Designing a minibinder against pyrroline-5-carboxylate reductase catalytic N-terminal domain-containing protein

Target sequence: MNIGKIGILGAGRAGTALARAAASAGIEVNIAGSRPARHMKYHLAQYAPQAIAVEATEIARDVDLAVLMVPQEELDEVDSDSLADVLLIDATNRWEDEPLPNWLENALEKGLSSSEAIAKHFSGSRVAKALNHISHWDLDADKASKSASQRALAFATNHHDDAEVVASLIQRIGFTPVMLPDLAAGRALEPNGDIFNEILGAEELARRAAEENARQEPSKPRLH

Starting binder, the first reference: MTLREKVRKFIETPNPTEEQVRTIVYSVIRRVKSPESKRILNKGIYNVGASDKPLDEAVEEMKEALRKWLEYVEETGSTDGDSS

Structure prediction before any mutation:
């Protein structure tokens, strides 16, 4: 098994659902939110009793990967130095009515996807896009329901050495992983696309992602 | 029963149960496909499952998105949510 411990930055309904799903798969979970770790005790006892609250600056300590599950408007509050050298899963979503950090807004205006912008901003981390297109109810569904649906979840990364780890996480929490060609291809998973919040098998998900990416200009894949 | 009729009933339901909320969420996900309808609905539908807000507050935001969507489909003649 390649994954023993993960860190989750964001203790809302999605973050605690991922914590429960990961813990049920035998993965140790550290979780952080906007409050000090000590203040999260009763919240976690109720919603993620097997997770351990840590300070946000410690979320990447001794983990195999960390997951961003905060609103994009809060990304300026995330300490990028504390995430150095970690596999960082971008599970965030862009919503039209929410303010953005200036660096994110500027990158989007230049044609980058939000995950590409996040990878540029968190340049000390190895950023992958995953887990953004599924609700907390589906993350926390029982194993029989997940097995019956055979629902696929996609991921995108420029760091192919990390692909097995991300795929393993997706498999461990009960879904079929679909790898996209690169981080830029993760744009197909964003809220306005045909994959977001859809219950799809792997073949149909891959087909929709390929169709969306075929509409892109050739110059987009070169982004680093 | 059409999705629009289900949505109208849901909006009028005070204090819906989590199961009632989930039923509407999944009905919308399965049956609403147009990009315009998704733009109106996606945040409210997604955030009832993901936000830090108390569930009752998130449900009221979801209902507001659903009301805007019903208005949109009526004004434009869209067939989204119509099981014809």
């Amino acid at each position: 098994m390649n994954i023993g411990k993960i860190g989750i930055l964001g203790a809302g309904r999605a973050g605690t659902a991922l914590a429960r799903a990961a813990a049920s798969a035998g993965i140790e979970v550290n979780i952080a939110g906007s409050r000090p770790a000590r203040h999260m005790k009763y919240h976690l006892a109720q919603y993620a009793p097997q997770a351990i609250a840590v300070e946000a600056t410690e979320i990447a300590r001794d983990v195999d990967l960390a997951v961003l599950m905060v609103p994009q408007e809060e990304l300026d509050e995330v300490d990028s130095d504390s995430l150095a050298d970690v596999l960082l899963i971008d599970a965030t979503n862009r919503w039209e009515d929410e303010p953005l950090p200036n660096w994110l807004e500027n990158a989007l205006e230049k044609g980058l996807s939000s995950s590409e912008a996040i990878a540029k901003h968190f340049s000390g981390s190895r950023v992958a896009k995953a887990l953004n297109h599924i609700s907390h109810w589906d993350l926390d569904a029982d194993k029989a329901s997940k097995s019956a649906s055979q629902r696929a979840l996609a991921f995108a990364t420029n760091h192919h050495d990390d692909a097995e780890v991300v795929a393993s996480l997706i498999q461990r929490i009960g879904f079929t992983p679909v790898m996209l060609p690169d981080l830029a291809a993760g744009r197909a998973l964003e809220p306005n696309g045909d994959i977001f919040n859809e219950i799809l098998g792997a073949e149909e998900l891959a087909r929709r992602a390929a169709e969306e990416n075929a509409r892109q200009e050739p110059s987009k894949p070169r982004l680093h | 029963m059409t999705l629009r009729e289900k949505v109208r009933k849901f909006i009028e339901t005070p204090n819906p149960t989590e199961e009632q909320v989930r039923t509407i969420v999944y009905s919308v996900i399965r049956r609403v496909k147009s990009p315009e309808s998704k733009r109106i609905l996606n945040k409210g539908i997604y955030n009832v499952g993901a936000s830090d807000k108390p569930l009752d507050e998130a449900v009221e935001e979801m209902k507001e998105a659903l009301r805007k969507w019903l208005e949109y489909v009526e004004e434009t003649g869209s067939t989204d949510g119509d099981s014809s």

None of these binders has been made or tested; all structures and binding effects are computed predictions.

1. Does the R22K/G44S mutant show enhanced affinity over the reference? Prediction: No, comparable. Binder K22 rests against target W137 as arginine does, and position 44 has no persistent contact in either form. The starting binder remains the reference.

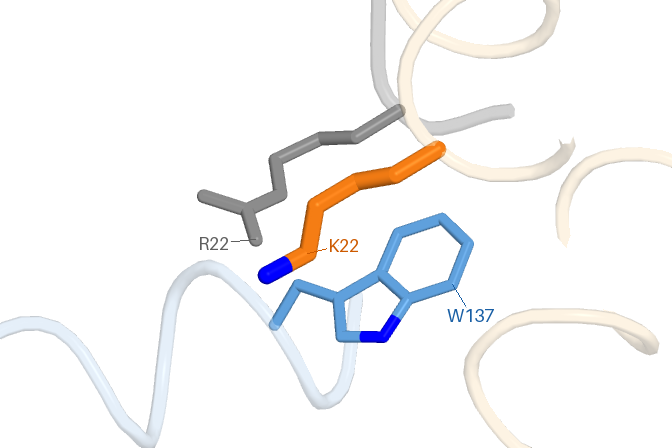
R22K beside target W137, with the old side chain gray, the new one orange and the target blue. These views use one predicted model apiece and draw its polar contacts as dashes; only those that persist from model to model count as bonds in the text.

2. Suppose N42E/Y46E/A50Q is introduced. What happens to binding? Prediction: It probably weakens greatly. In the reference, binder N42 hydrogen-bonds to the target's P191 backbone, while binder Y46 bonds to target N93 and lies against W95 and F196. Glutamate may suit this aromatic patch poorly, but the mutant cannot be placed reliably.

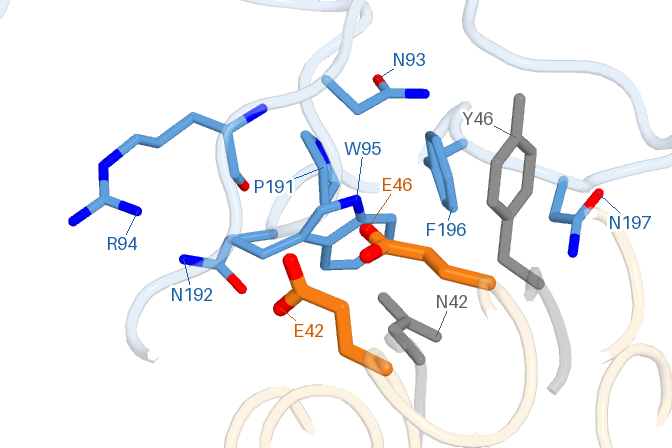
Y46E/N42E overlaid on the reference pose, near target N93, W95, P191 and F196.

3. Imagine a binder differing from the reference only by I29K/A50M. How does its affinity compare? Prediction: Higher. Binder K29 replaces simple packing against target N197 with a hydrogen bond to its backbone. Where A50 only grazes the target, M50 nestles among target W95, H133, I134, S135, F196 and N197. The binder shifts, losing its K38 salt bridge and N42 hydrogen bond, but the gains apparently outweigh this. This mutant becomes the reference.

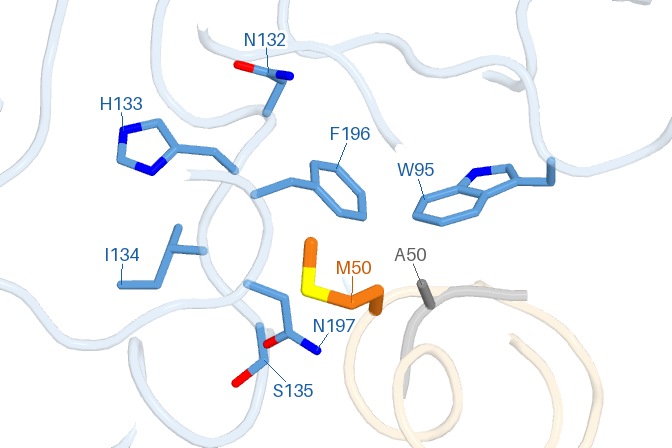
A50M, with the old binder overlaid on the new pose, near target W95, H133, I134 and F196.

4. Is the effect of R22K/Y26A/G49P on affinity positive, negative or null? Prediction: Negative. Removing the binder's Y26 ring sacrifices contact with target W137 and a hydrogen bond to D138. That is a plausible cause, since binder K22 still meets target W137 and binder P49 retains the backbone bonds to target H136.

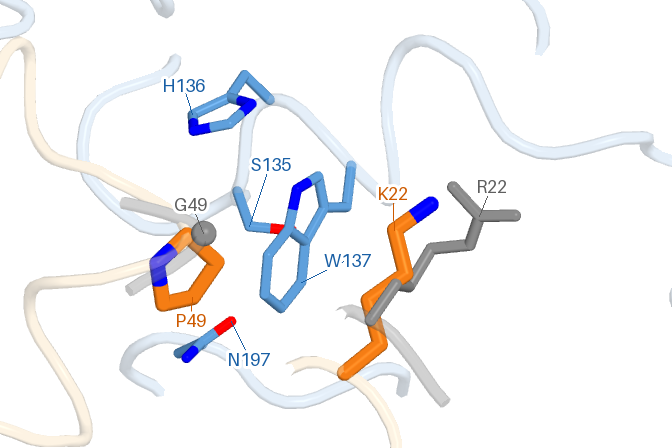
G49P/R22K with target S135, H136 and W137.

5. Does R8E/M50A/K53L make the association less stable? Prediction: Yes, less stable. Alanine gives up binder M50's broad contact around target W95 and F196, and the pose moves. This probably explains the loss: binder position 8 stays clear of the target, and L53 preserves the backbone bond to target R13.

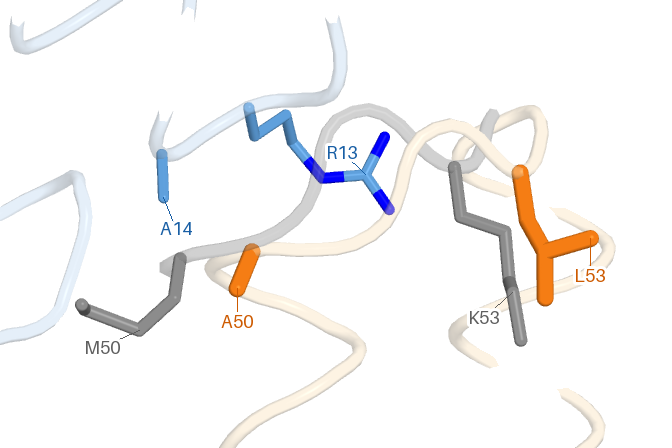
M50A/K53L, with the old binder overlaid on the new pose, near target R13 and A14.

6. Classify the effect of Y26K/Y46Q/M50Y on affinity: enhancing, neutral or detrimental? Prediction: Detrimental. Binder Y50 keeps most of methionine's neighbors, and Q46 gains contact with target W95 and F196. Binder K26, however, loses tyrosine's hold on target W137 and D138, suggesting that positive charge cannot replace the ring and hydroxyl.

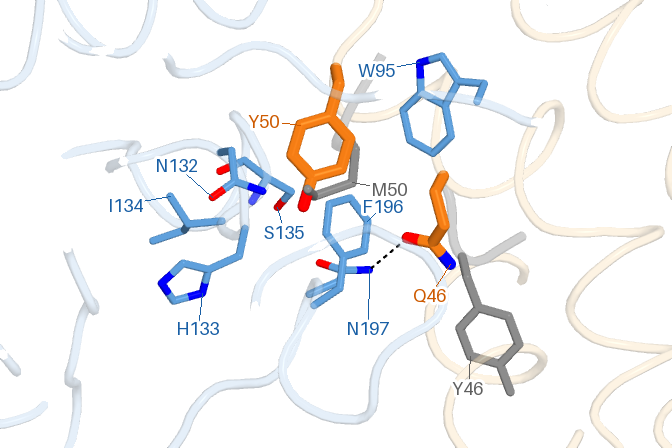
M50Y/Y46Q with target W95, S135, F196 and N197.

7. Does the V21R/Y26H mutant show enhanced affinity? Prediction: No, diminished. Binder V21 and Y26 both sit against target W137, whereas their replacements only brush target W137 and D138, respectively. The binder shifts, and its M50 leaves target W95 and H133. More polar side chains may cover the W137 indole less well.

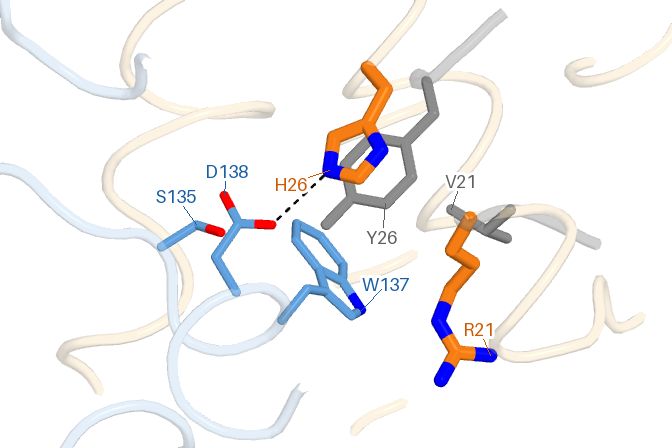
Y26H/V21R with target S135, W137 and D138.

8. Suppose V25A/K43L/D52E is introduced. What happens to binding? Prediction: Probably little change. Binder A25 still reaches target W137, and binder E52 retains aspartate's bonds to the target's R13 and A14 backbone. Binder L43 gains contact with target W95, but the set brings no net benefit and is not kept.

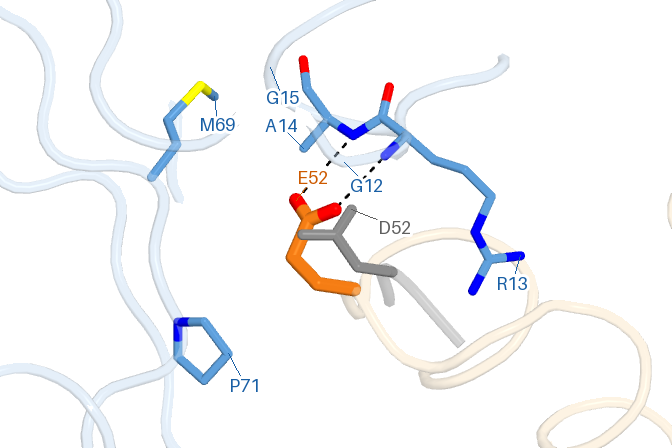
D52E with target G12, R13, A14 and P71.

9. Imagine the reference carrying E18I/G49M/A58E. How does its affinity compare? Prediction: Much lower. Isoleucine cannot form binder E18's hydrogen bond to target W137, and methionine may crowd the spot where binder G49 bonds to target H136. Without a dependable model of this complex, both explanations are tentative.

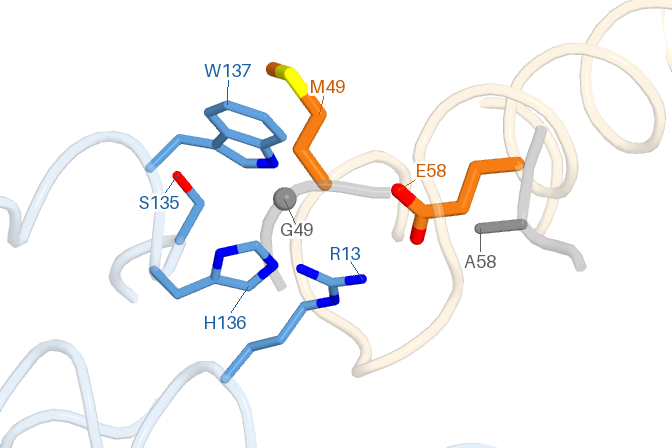
G49M/A58E with target R13, H136 and W137.

10. Is the effect of V25A/S51A/K53E positive, negative or null? Prediction: Negative. Binder positions 51 and 53 lose their backbone hydrogen bonds to target R13, and position 51 also leaves target W95. These losses seem likelier causes than V25A, which retains contact with target W137 and is tolerated in mutant 8.

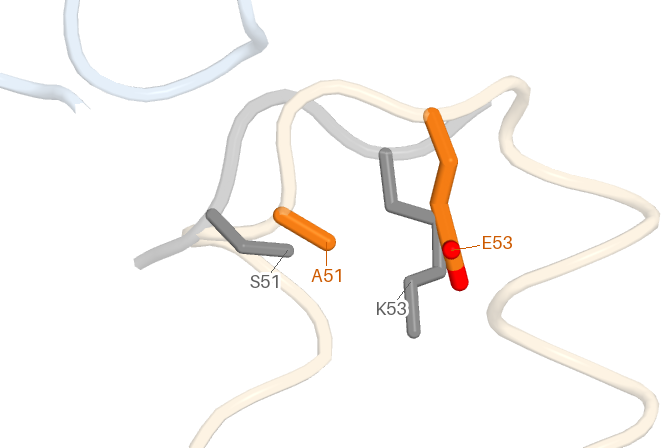
S51A/K53E, with the old binder overlaid on the new pose and no target residue near enough to draw.

11. Does N42Q/Y46L make the association less stable? Prediction: No, more stable. In the reference, binder Y46 only skims target N197; leucine settles against target W95, F196 and N197. This added packing may be responsible, since binder Q42 gains just a glancing contact with target P191. Both changes enter the reference.

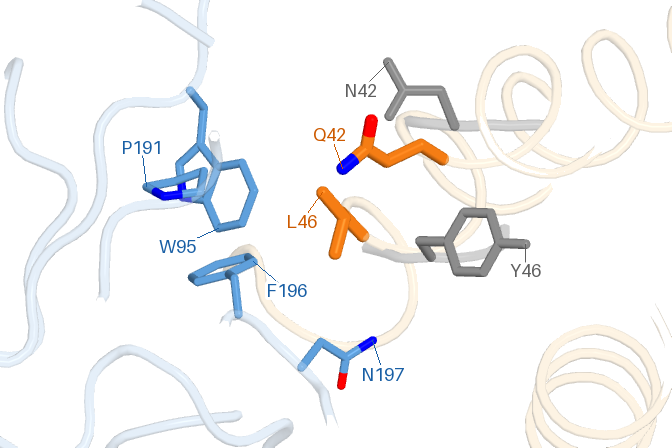
Y46L/N42Q with target W95, P191, F196 and N197.

12. Classify L46Y/S51R/M62F: enhancing, neutral or detrimental? Prediction: Enhancing. Binder R51 keeps serine's contacts and adds salt bridges to target D97 and E98, so charge pairing is the likeliest explanation. The restored binder Y46 has the same neighbors as leucine, and position 62 remains outside the interface. All three changes carry forward.

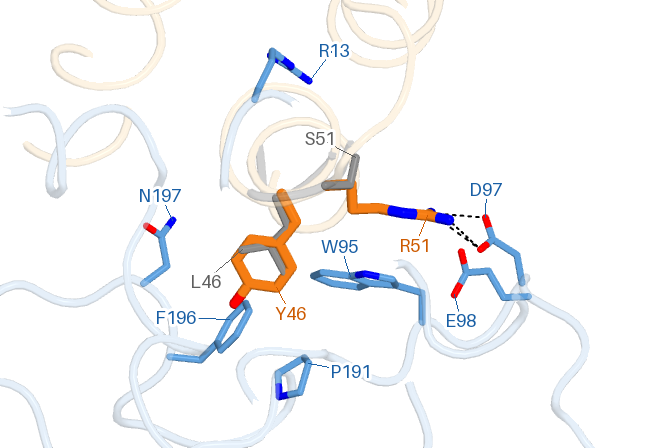
L46Y/S51R with target W95, D97, E98 and F196.

13. Does the Y26L/K29A mutant show enhanced affinity? Prediction: No, sharply diminished. Binder Y26 touches target W137 and bonds to D138, while binder K29 bonds to target N197. Neither nonpolar replacement can supply these hydrogen bonds, and neither stays in contact.

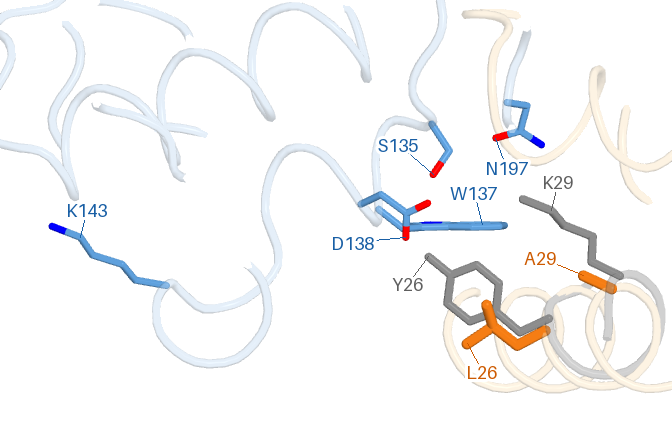
Y26L/K29A with target W137, D138 and N197.

14. Suppose Y46F/D52S is introduced. What happens to binding? Prediction: It probably weakens greatly. Binder F46 still meets target W95 and F196, but binder S52 loses aspartate's contact with target G12 and its bond to the R13 backbone. The pose shifts. Losing that anchor may be the cause, though the missing tyrosine hydroxyl could contribute.

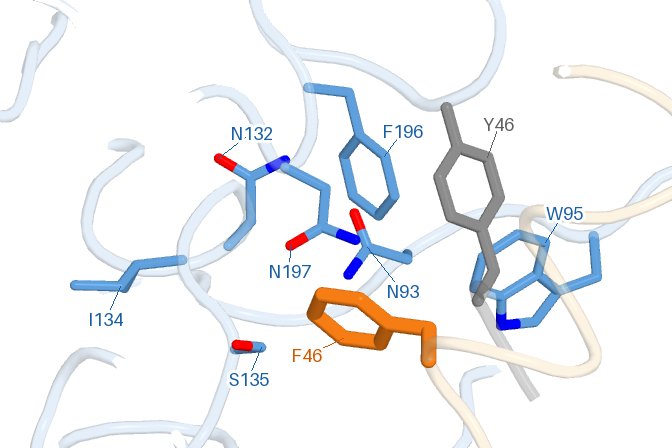
Y46F with target W95, I134, S135 and F196.

15. Imagine the reference carrying R22Y/I45T/R51M. How does its affinity compare? Prediction: Far lower. Uncharged binder M51 touches target P71 but forfeits the salt bridges to D97 and E98, and the binder repositions. Its positions 22 and 45 keep similar contacts, which points toward the loss of R51.

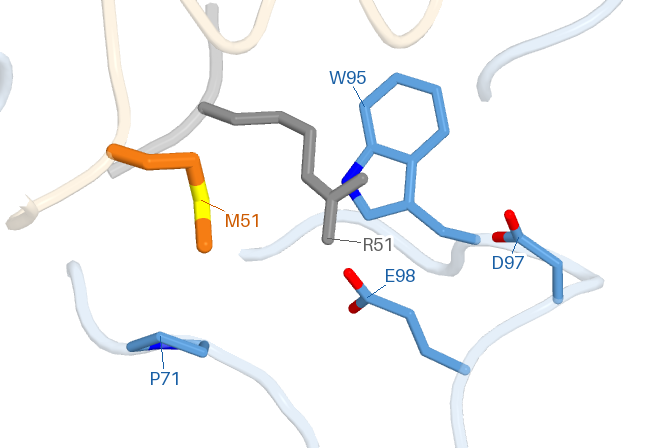
R51M with target P71, W95, D97 and E98.

16. Is the effect of R22L/Y26L positive, negative or null? Prediction: Strongly negative. Binder L22 maintains contact with target W137, but binder L26 loses both target W137 and D138. With binder K29 retained this time, the case for tyrosine at position 26 grows.

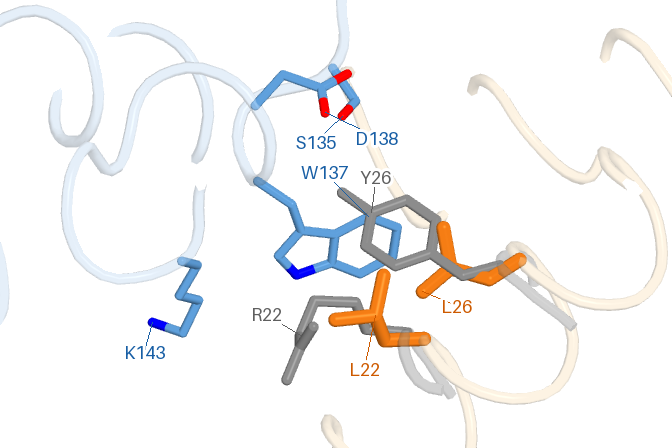
Y26L/R22L with target S135, W137 and D138.

17. Does K29T/G49L make the association less stable? Prediction: Yes, much less stable. The shorter binder T29 loses lysine's hydrogen bonds to target N197. Binder L49 gains contact with target S135 and W137 but keeps only part of glycine's bonding to H136. Added bulk seemingly fails to compensate.

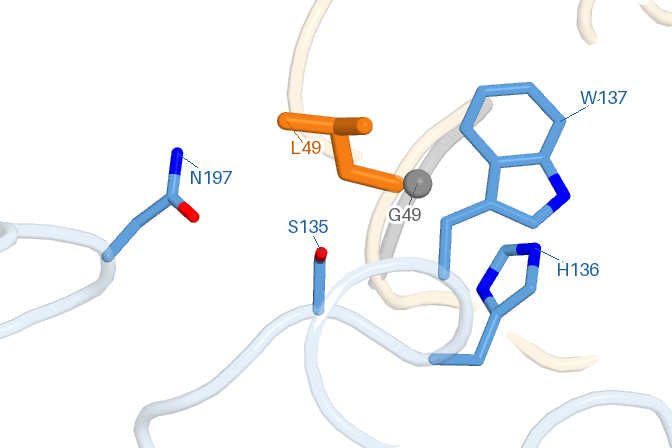
G49L with target S135, H136 and W137.

18. Classify S37L/G44T/V48I: enhancing, neutral or detrimental? Prediction: Enhancing. The larger binder I48 keeps valine's contacts and adds packing against target R13 and H136, a plausible source of the gain, as positions 37 and 44 make no lasting contact. The pose also shifts: binder Y26 bonds to target S135, while binder Y46 leaves target F196 and N197. These changes are kept.

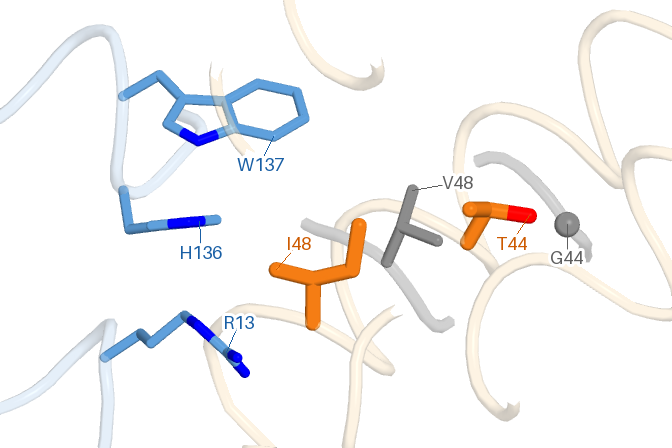
V48I/G44T, with the old binder overlaid on the new pose, near target R13, H136 and W137.

Mutant 18 is the best design overall and is predicted to bind far better than the starting binder, from which it differs by I29K/S37L/N42Q/G44T/V48I/A50M/S51R/M62F.

Final sequence: MTLREKVRKFIETPNPTEEQVRTIVYSVKRRVKSPELKRILQKTIYNIGMRDKPLDEAVEEFKEALRKWLEYVEETGSTDGDSS

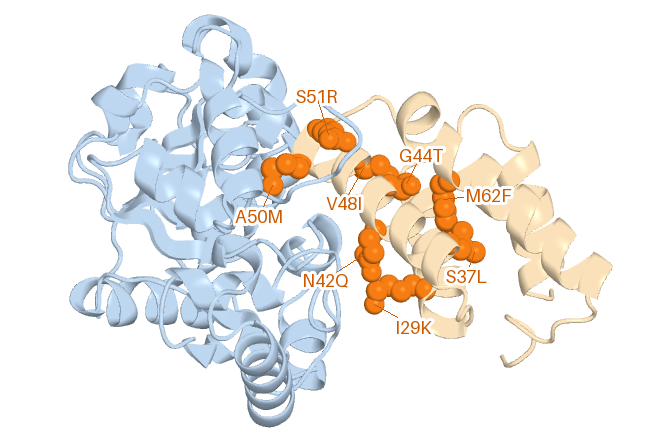
The final complex, with the target pale blue, the binder pale orange and side chains that differ from the start as orange spheres.

What does this target want from a binder? Because the changes come in groups, individual roles are inferred. The predictions favor surrounding target W137 with binder E18, V21, R22, V25, Y26 and I48, combining nonpolar surface with hydrogen bonds. They favor a long hydrogen-bond donor, binder K29, for target N197, and a positive side chain, binder R51, for the target's acidic residues, E73 and D97 in the final model. Binder position 50 suits a flexible hydrophobic methionine, which ends up against target M69, V70 and P71, while binder position 46 accepts tyrosine or leucine beside target W95. An acidic residue at binder position 52, together with nearby backbone groups, holds the target's G12–A14 segment.

The predictions disfavor combinations that replace binder Y26, shorten K29, enlarge G49, return M50 to alanine, remove the charge from R51 or D52, or put glutamates at positions 42 and 46.